Researcher: The surface this nanobody is to cover is a helical face of a phage tail assembly protein, with nonpolar side chains among polar and charged ones.

The target sequence is: MPLKPLLLNKKTFTFRDGQSVELHEPTLFQLQKANKAGDDVAQIKSLLFDCTMGELDERFLNGLPLEEFERLAKLVSEFRGIDSKNLDRV

The starting nanobody is: QVQLQESGGGLVQAGGSLRLSCAASGNIFSFGAIGWYRQAPGKERELVASIIGYDDTDYADSVKGRFTISRDNAKNTVYLQMNSLKPEDTAVYYCAAASFAGMFLPVLGESDYAYWGQGTQVTVSS

Co-folded model of the target and the binder:
């Protein structure tokens, strides 16, 4: 009997206008895919797309204020256990 | 762009100590995962120590117990404390930072480090 996939931890992110999305922790496959995506911005976009099941697509992300994009990236980094205070942002 | 600046290298007698510093500036999303590499003349570059997040550290067998990697997040700086130095530790030491996705990998290879400093020479005399 094959093992069942593990349930992924999740977090809720709320934009400044009150809209919300749910993010799941990245899987190994999603991380490997993002690692091939190019620069850090491209990698963050790849993870945000996959971790929201496609809800945060390229068009939406490219239209975000920089501060909101940075808040999203910080939330993703917290799944690794990296202290968000360690990630200085532009 | 992320920029990394090493400092603290120099000439030291065997048995001595040095502390290398790696300061990061610019967009540093990837500062969460830092590695120190070294390259001796005629040899391949090798990982010496790495730190991911706050305390996820790893060391090459040749430096375990002698070298300690640590970070000061307020200064965006990672340190390599090198004690009980041997002539075999003579090399150019490089600081490297992972890409954003790379810092999530359980094991980082050299190709997972996207940003590199220019290196600092450490020379250990007999």
């Amino acid at each position: 009997m094959p093992l069942k996939p593990l349930l992924l931890n999740k977090k809720t992110f709320t934009f400044r206008d009150g809209q919300s999305v749910e993010l799941h922790e990245p899987t190994l496959f999603q991380l490997q895919k993002a690692n091939k995506a190019g620069d850090d911005v491209a990698q963050i976009k790849s993870l945000l797309f996959d971790c929201t099941m496609g809800e945060l697509d390229e068009r939406f992300l490219n239209g975000l204020p920089l501060e909101e994009f940075e808040r999203l990236a910080k939330l993703v980094s917290e799944f690794r256990g990296i202290d968000s205070k360690n990630l200085d942002r532009v | 762009q992320v920029q990394l600046q090493e400092s603290g290298g120099g000439l030291v007698q065997a048995g001595g100590s040095l502390r290398l510093s790696c300061a990061a500036s610019g967009n540093i999303f990837s500062f969460g995962a830092i590695g120190w590499y070294r390259q001796a003349p005629g040899k391949e570059r090798e990982l010496v120590a790495s730190i991911i997040g706050y305390d996820d550290t790893d060391y090459a067998d040749s430096v375990k117990g002698r070298f300690t990697i640590s970070r000061d997040n307020a200064k965006n700086t990672v340190y390599l404390q090198m004690n009980s130095l041997k002539p075999e530790d003579t090399a150019v030491y490089y600081c490297a930072a992972a890409s954003f996705a790379g810092m999530f990998l359980p094991v980082l290879g050299e190709s997972d480090y996207a940003y590199w400093g220019q290196g600092t020479q450490v020379t250990v005399s007999s």

Modeller: Every structure and binding effect here, however plausible, is computed rather than measured. Numbering is sequential along each chain, not by an antibody scheme. Each step makes substitutions in the incumbent, the best binder so far.

Researcher: Are leucines in place of Ile28 and Ala101 likely to strengthen binding?

Modeller: Yes, likely, and both carry forward. The starting design has no reliable placement on the target. Now Leu101, in the CDR3 loop, nestles against target Ala34, Asn35, Gln43 and Leu47, while Leu28 in CDR1 makes no lasting contact. The longer nonpolar side chain at 101 plausibly helps, though the pair cannot be separated.

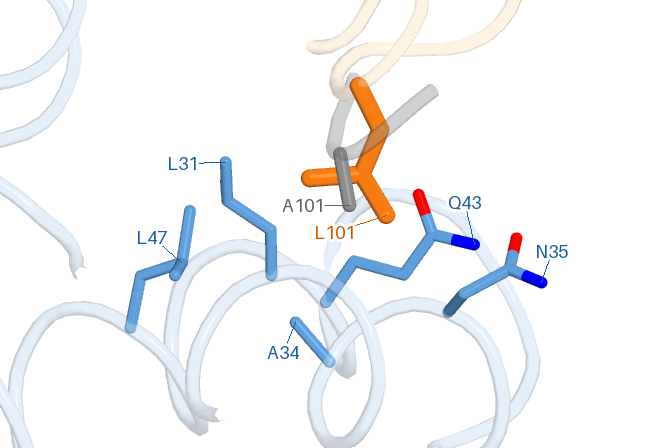
Leucine in place of Ala101 near target Ala34, Asn35, Gln43 and Leu47, with the old side chain gray, the new orange and the target's residues blue. Only one of the repeated predictions is pictured each time, with dashes for its possible hydrogen bonds; a bond that most other predictions lack is treated as absent in the text.

Researcher: What is the expected outcome of tryptophan in place of Asp55 and glutamine in place of Phe104?

Modeller: Binding is likely much impaired, so the incumbent stays. Asp55 in CDR2 forms a salt bridge with target Lys74, and Phe104 in CDR3 rests against target Pro26, Leu31, Val76 and Arg80. Without that charge and that ring, no convincing bound arrangement emerges.

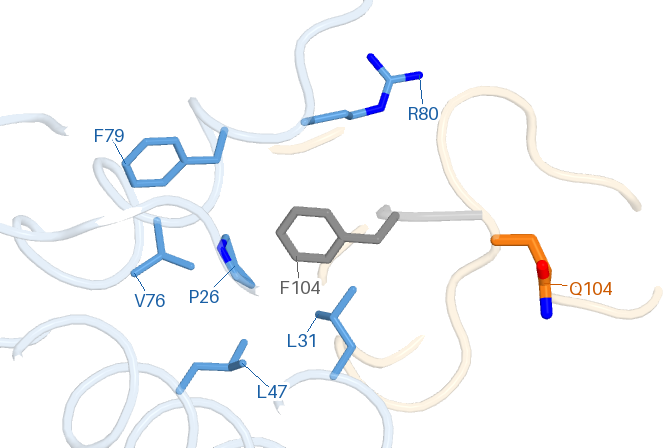
Glutamine in place of Phe104, overlaid on the earlier pose, near target Leu31, Val76 and Arg80.

Researcher: How does leucine in place of Ser30 affect the bound state?

Modeller: It is predicted to be greatly stabilised, giving a new incumbent. Ser30 in CDR1 only grazes target Asp40 and Ile44, whereas leucine sits against target Val41, presumably burying nonpolar surface. Binder Phe29 trades target Ile44 for Ala73, and binder Tyr115 gains a hydrogen bond to target Asp40. Binder Tyr54 leaves target Ala73, and the Asp55 salt bridge goes too, so it seems dispensable.

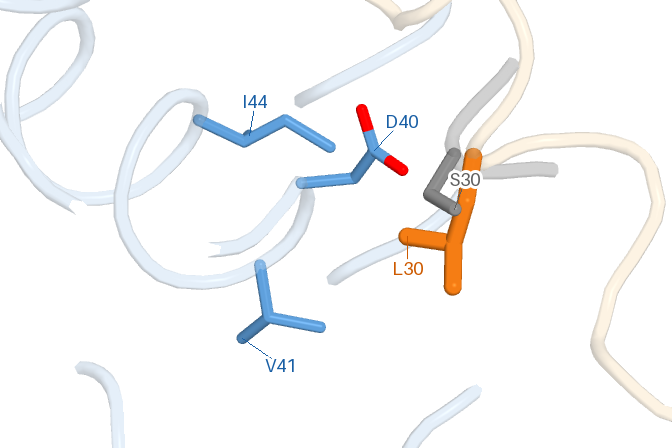
Leucine in place of Ser30, near target Asp40, Val41 and Ile44.

Researcher: Evaluate glycine in place of Ser99 with glutamine in place of Met103: better, worse or equivalent?

Modeller: A better binder by prediction, and both CDR3 substitutions are kept. Gln103 preserves methionine's contacts with target Ser77 and Arg80, including a backbone hydrogen bond to the arginine, and its amide adds one to Ser77. Gly99 still brushes target Asp40 but loses serine's light contact with Gln43. The new bond may help, but either substitution could be responsible.

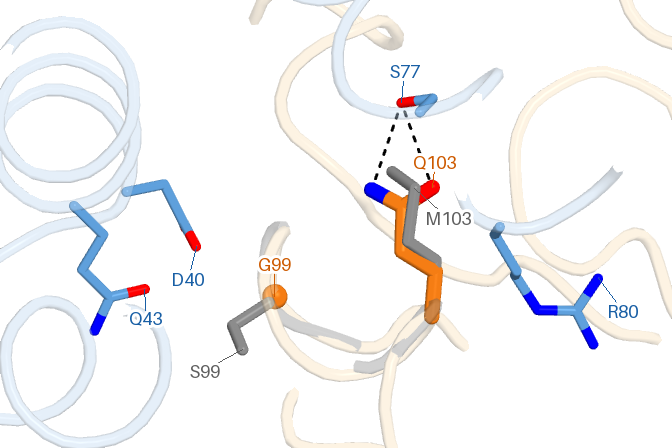
Glutamine in place of Met103 and glycine in place of Ser99, near target Asp40, Ser77 and Arg80.

Researcher: What do valine in place of Tyr54 and lysine in place of Ala114 do to the strength of the complex?

Modeller: Nothing notable is predicted, so neither is kept. Tyr54 in CDR2 leans on target Lys74; valine does too, adding Ser77 and Glu78. In CDR3, Lys114 just reaches target Asp40, where alanine has no steady partner. More contacts need not mean a better design.

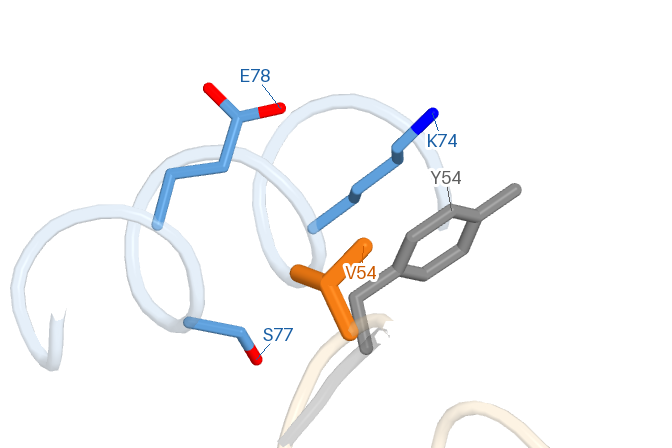
Valine in place of Tyr54, near target Lys74, Ser77 and Glu78.

Researcher: Is alanine in place of Phe29, with valine in place of Tyr54, likely to strengthen binding?

Modeller: No, it is probably neutral, and the incumbent stays. Phe29 in CDR1 spans target Leu66, Phe69, Glu70 and Ala73; alanine keeps only Glu70. Val54 adds target Ser77 to Lys74, and binder Asn27 gains a hydrogen bond to target Glu70. These gains may offset the missing ring and some lost CDR3 contacts.

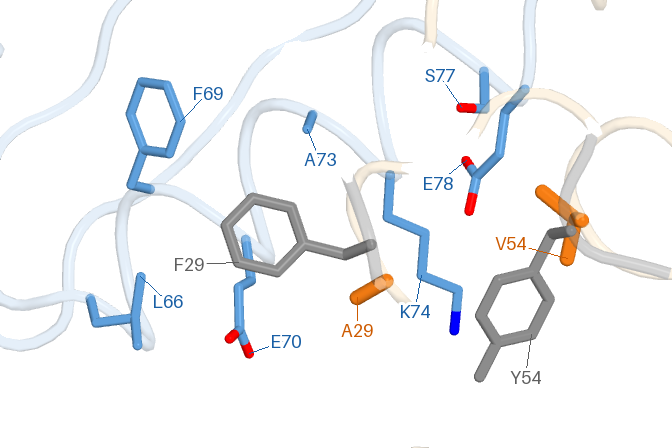
Alanine in place of Phe29 and valine in place of Tyr54, near target Phe69, Glu70 and Lys74.

Researcher: What should I expect from arginine in place of Gly99 and valine in place of Tyr115?

Modeller: Binding is likely impaired relative to the incumbent. Glycine and tyrosine each only skim target Asp40. Arg99 forms a salt bridge with it and a hydrogen bond to the backbone of target Gly38, while Val115 in CDR3 loses touch. The contacts do not explain the decline.

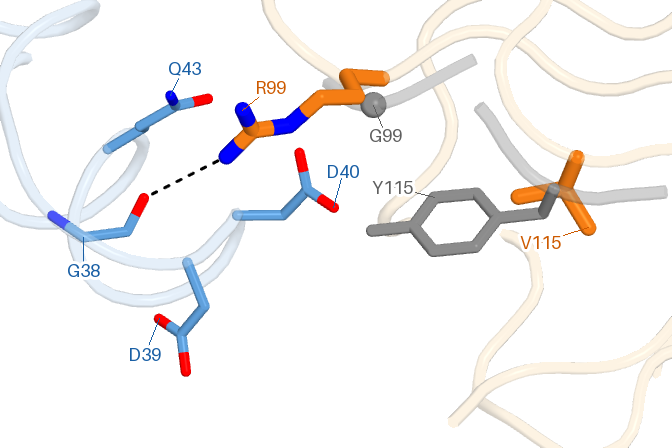
Arginine in place of Gly99 and valine in place of Tyr115, near target Gly38 and Asp40.

Researcher: How would you characterise the bound state with methionine in place of Leu30 and isoleucine in place of Phe100?

Modeller: Strongly destabilised, as modelled. Phe100 in CDR3 lies against target Ile44, Leu47, Ala73 and Val76, with a backbone hydrogen bond to Asp40; isoleucine retains only Ile44. Met30 adds target Ile44 and Phe69 to Val41, but the binder shifts, and its Asp56 and Gln103 no longer press against target Arg80. Losing the broad ring may be the cause.

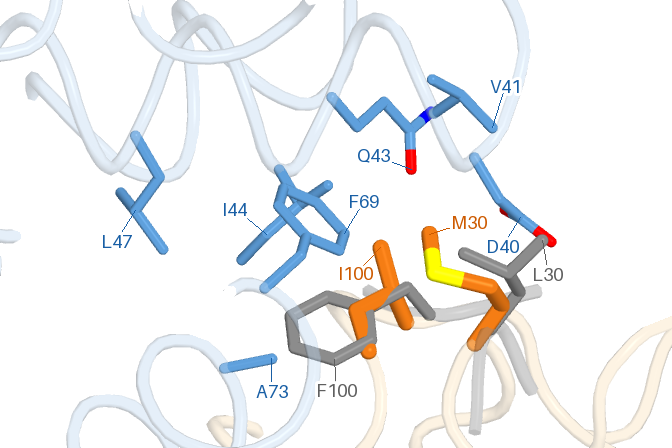
Isoleucine in place of Phe100 and methionine in place of Leu30, near target Val41, Ile44 and Leu47.

Researcher: Is leucine in place of Phe100, alone, better, worse or equivalent?

Modeller: A far worse binder, computationally, with no dependable placement. Leucine is nonpolar too, so the patch around target Ile44, Leu47, Ala73 and Val76 appears to need phenylalanine's size and flat shape.

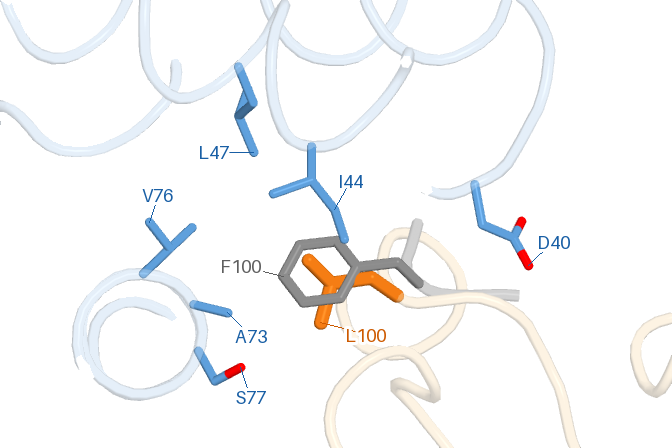
Leucine in place of Phe100, near target Ile44, Leu47, Ala73 and Val76.

Researcher: What does alanine in place of Phe29 do to the complex by itself?

Modeller: It is predicted to weaken it. The ring's broad contact dwindles to a brush with target Glu70 and Ala73, and the binder moves. Its Leu30 slides from target Val41 to Ile44, its Phe100 loses the bond to target Asp40, and its Leu101 leaves target Leu47. Binder Asn27 again bonds to target Glu70, so Val54 may be what compensates in the earlier pairing.

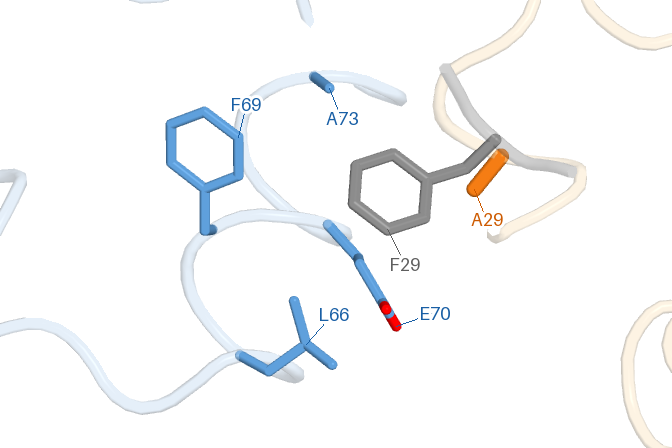
Alanine in place of Phe29, near target Leu66, Phe69, Glu70 and Ala73.

Researcher: What does proline in place of Phe104 do to affinity?

Modeller: It sharply reduces predicted affinity, leaving no trustworthy pose. Proline probably cannot cover target Leu31, Val76 and Arg80 as the aromatic ring does, and its constrained backbone may distort the loop.

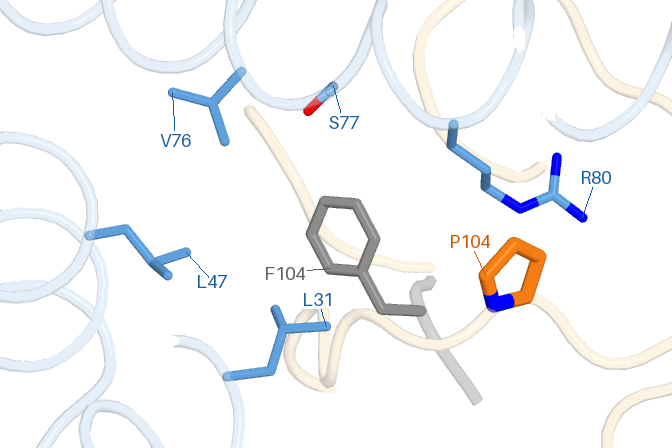
Proline in place of Phe104, overlaid on the earlier pose, near target Leu31, Val76 and Arg80.

Researcher: Is alanine in place of Phe29, with lysine in place of Ala114, likely to strengthen binding?

Modeller: No, it probably weakens it. Position 114 gains a salt bridge with target Asp40, but Ala29 merely grazes target Glu70, Lys74 and Ser77. Binder Leu30 again loses target Val41, and binder Phe100 its backbone bond. A charge pair seems a poor exchange for the ring.

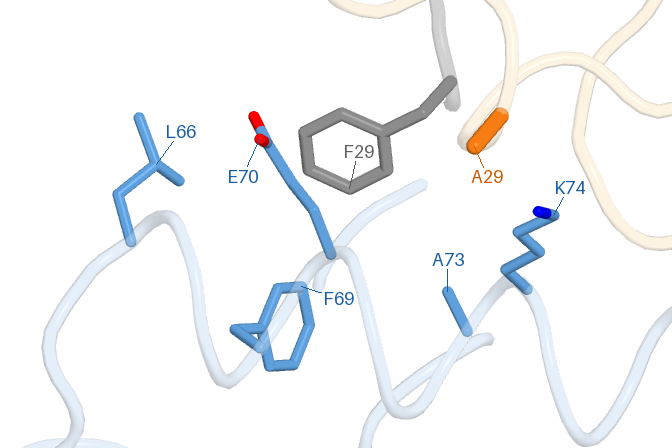
Alanine in place of Phe29, near target Phe69, Glu70, Ala73 and Lys74.

Researcher: Give the expected outcome of tyrosine in place of Phe29 and methionine in place of Phe104.

Modeller: Binding is likely severely impaired, and the binder cannot be placed with confidence. Tyrosine adds a hydroxyl to the ring that meets target Leu66 and Phe69, while methionine offers target Leu31 and Val76 a flexible chain instead of a flat face. Either could be responsible.

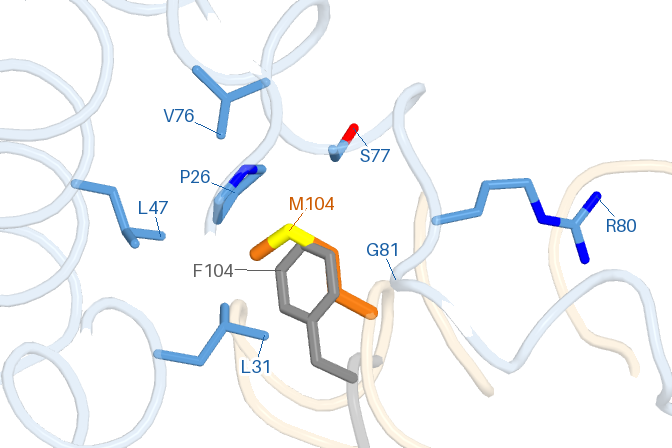
Methionine in place of Phe104, near target Leu31, Val76 and Arg80.

Researcher: How does the bound state respond to leucine in place of Phe100 and arginine in place of Leu101?

Modeller: It is predicted to be heavily destabilised, with no settled arrangement. Arginine may fit poorly where Leu101 meets target Ala34 and Leu47, but Leu100 alone already has this effect, so arginine's share is unknown.

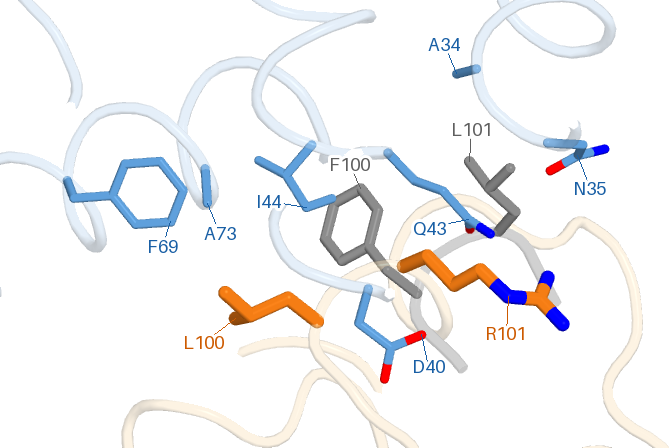
Leucine in place of Phe100 and arginine in place of Leu101, near target Ala34, Gln43 and Ile44.

Researcher: How do you rate alanine in place of Tyr54 with asparagine in place of Gly99?

Modeller: A worse binder is expected. Ala54 gives up target Lys74 for a faint touch on Ser77. Asn99 brushes target Gln43 as well as Asp40, and binder Phe100 loses its backbone bond. Either loss could matter.

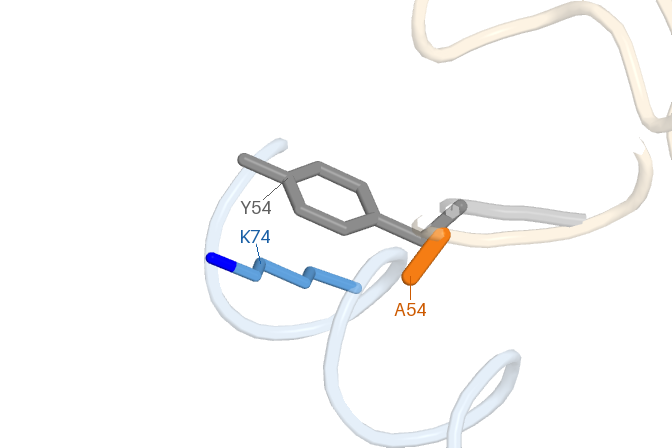
Alanine in place of Tyr54, near target Lys74.

Researcher: What do threonine in place of Tyr54 and valine in place of Phe100 do to the complex?

Modeller: They greatly weaken the modelled complex, and no reliable pose remains. The rings facing target Lys74 and the patch around Ile44 are both gone. That fits the other results for smaller residues at 100, though threonine may contribute.

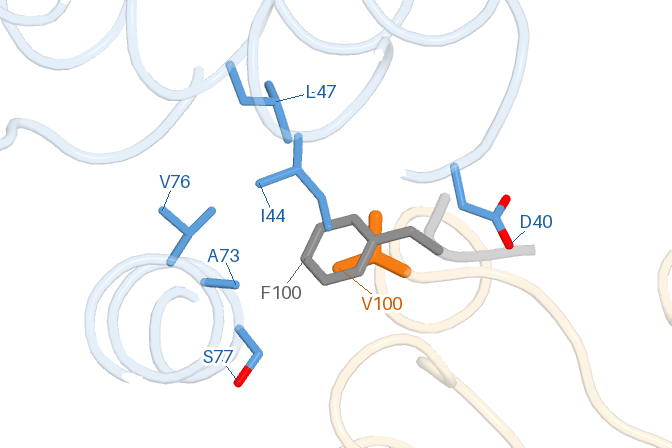
Valine in place of Phe100, near target Ile44, Leu47, Ala73 and Val76.

Researcher: What happens to affinity with tryptophan in place of Phe29 and phenylalanine in place of Leu30?

Modeller: Predicted affinity falls steeply. Trp29 lies against target Glu70 and Lys74, leaving Leu66, Phe69 and Ala73. Phe30 spreads from target Val41 onto Ile44, Phe69, Glu70 and Ala73. The enlarged neighbours may be competing for one patch.

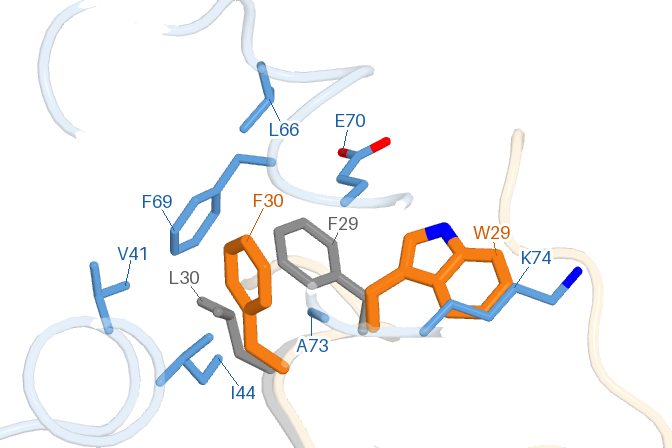
Phenylalanine in place of Leu30 and tryptophan in place of Phe29, near target Val41, Phe69 and Glu70.

Researcher: Is serine in place of Asn27 likely to strengthen binding?

Modeller: No, it probably weakens it. Asn27 in CDR1 only just meets target Leu66; serine has no steady partner, and the binder shifts. So faint a contact hardly explains the result.

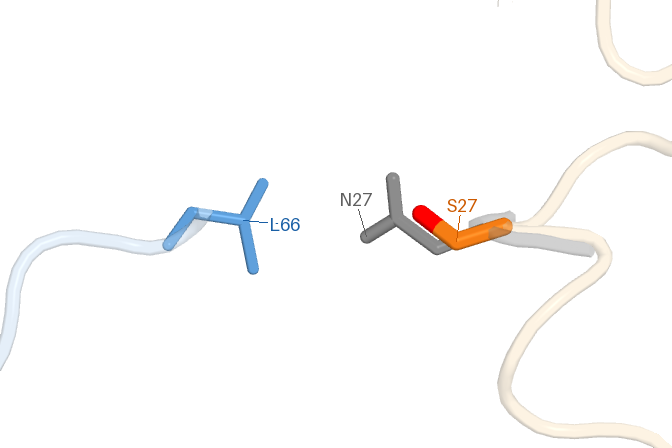
Serine in place of Asn27, near target Leu66.

Researcher: Which design is best overall?

Modeller: The incumbent from the fourth step, with leucines in place of Ile28, Ser30 and Ala101, glycine in place of Ser99 and glutamine in place of Met103. It is predicted to bind far better than the start, through a confidently modelled interface.

Its sequence is: QVQLQESGGGLVQAGGSLRLSCAASGNLFLFGAIGWYRQAPGKERELVASIIGYDDTDYADSVKGRFTISRDNAKNTVYLQMNSLKPEDTAVYYCAAAGFLGQFLPVLGESDYAYWGQGTQVTVSS

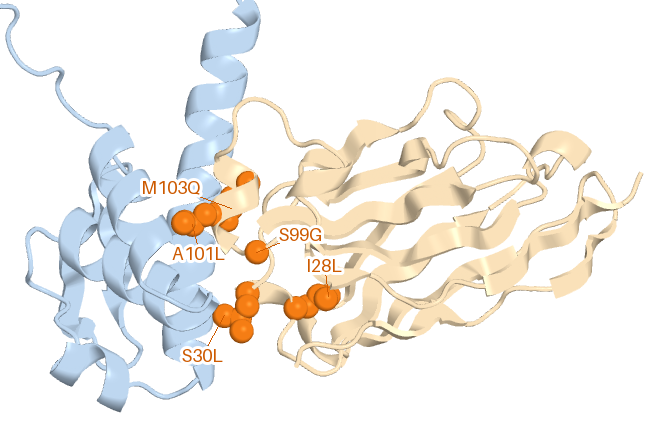
The final complex, with the target pale blue, the binder pale orange and side chains that differ from the start as orange spheres.

Researcher: What does this target want from a binder?

Modeller: The predictions favour three phenylalanines on its nonpolar helical surface: Phe29 against target Leu66, Phe69 and Ala73; Phe100 against target Ile44, Leu47, Ala73 and Val76; and Phe104 against target Leu31, Val76 and Arg80. Beside them they favour leucine at 30, on target Val41, and probably at 101, on target Ala34 and Leu47.

Around that core, binder Gln103 hydrogen-bonds to target Ser77 and Arg80. The same arginine meets binder Ile52 and forms a salt bridge with binder Asp56. At 54, tyrosine or valine seems able to cover target Lys74.

The predictions discourage smaller aliphatic residues at 100, proline at 104, alanine alone at 29, and enlarging 29 and 30 together. Neither variant with a new salt bridge to target Asp40 comes out ahead, so they favour preserving the nonpolar fit over adding charge pairs.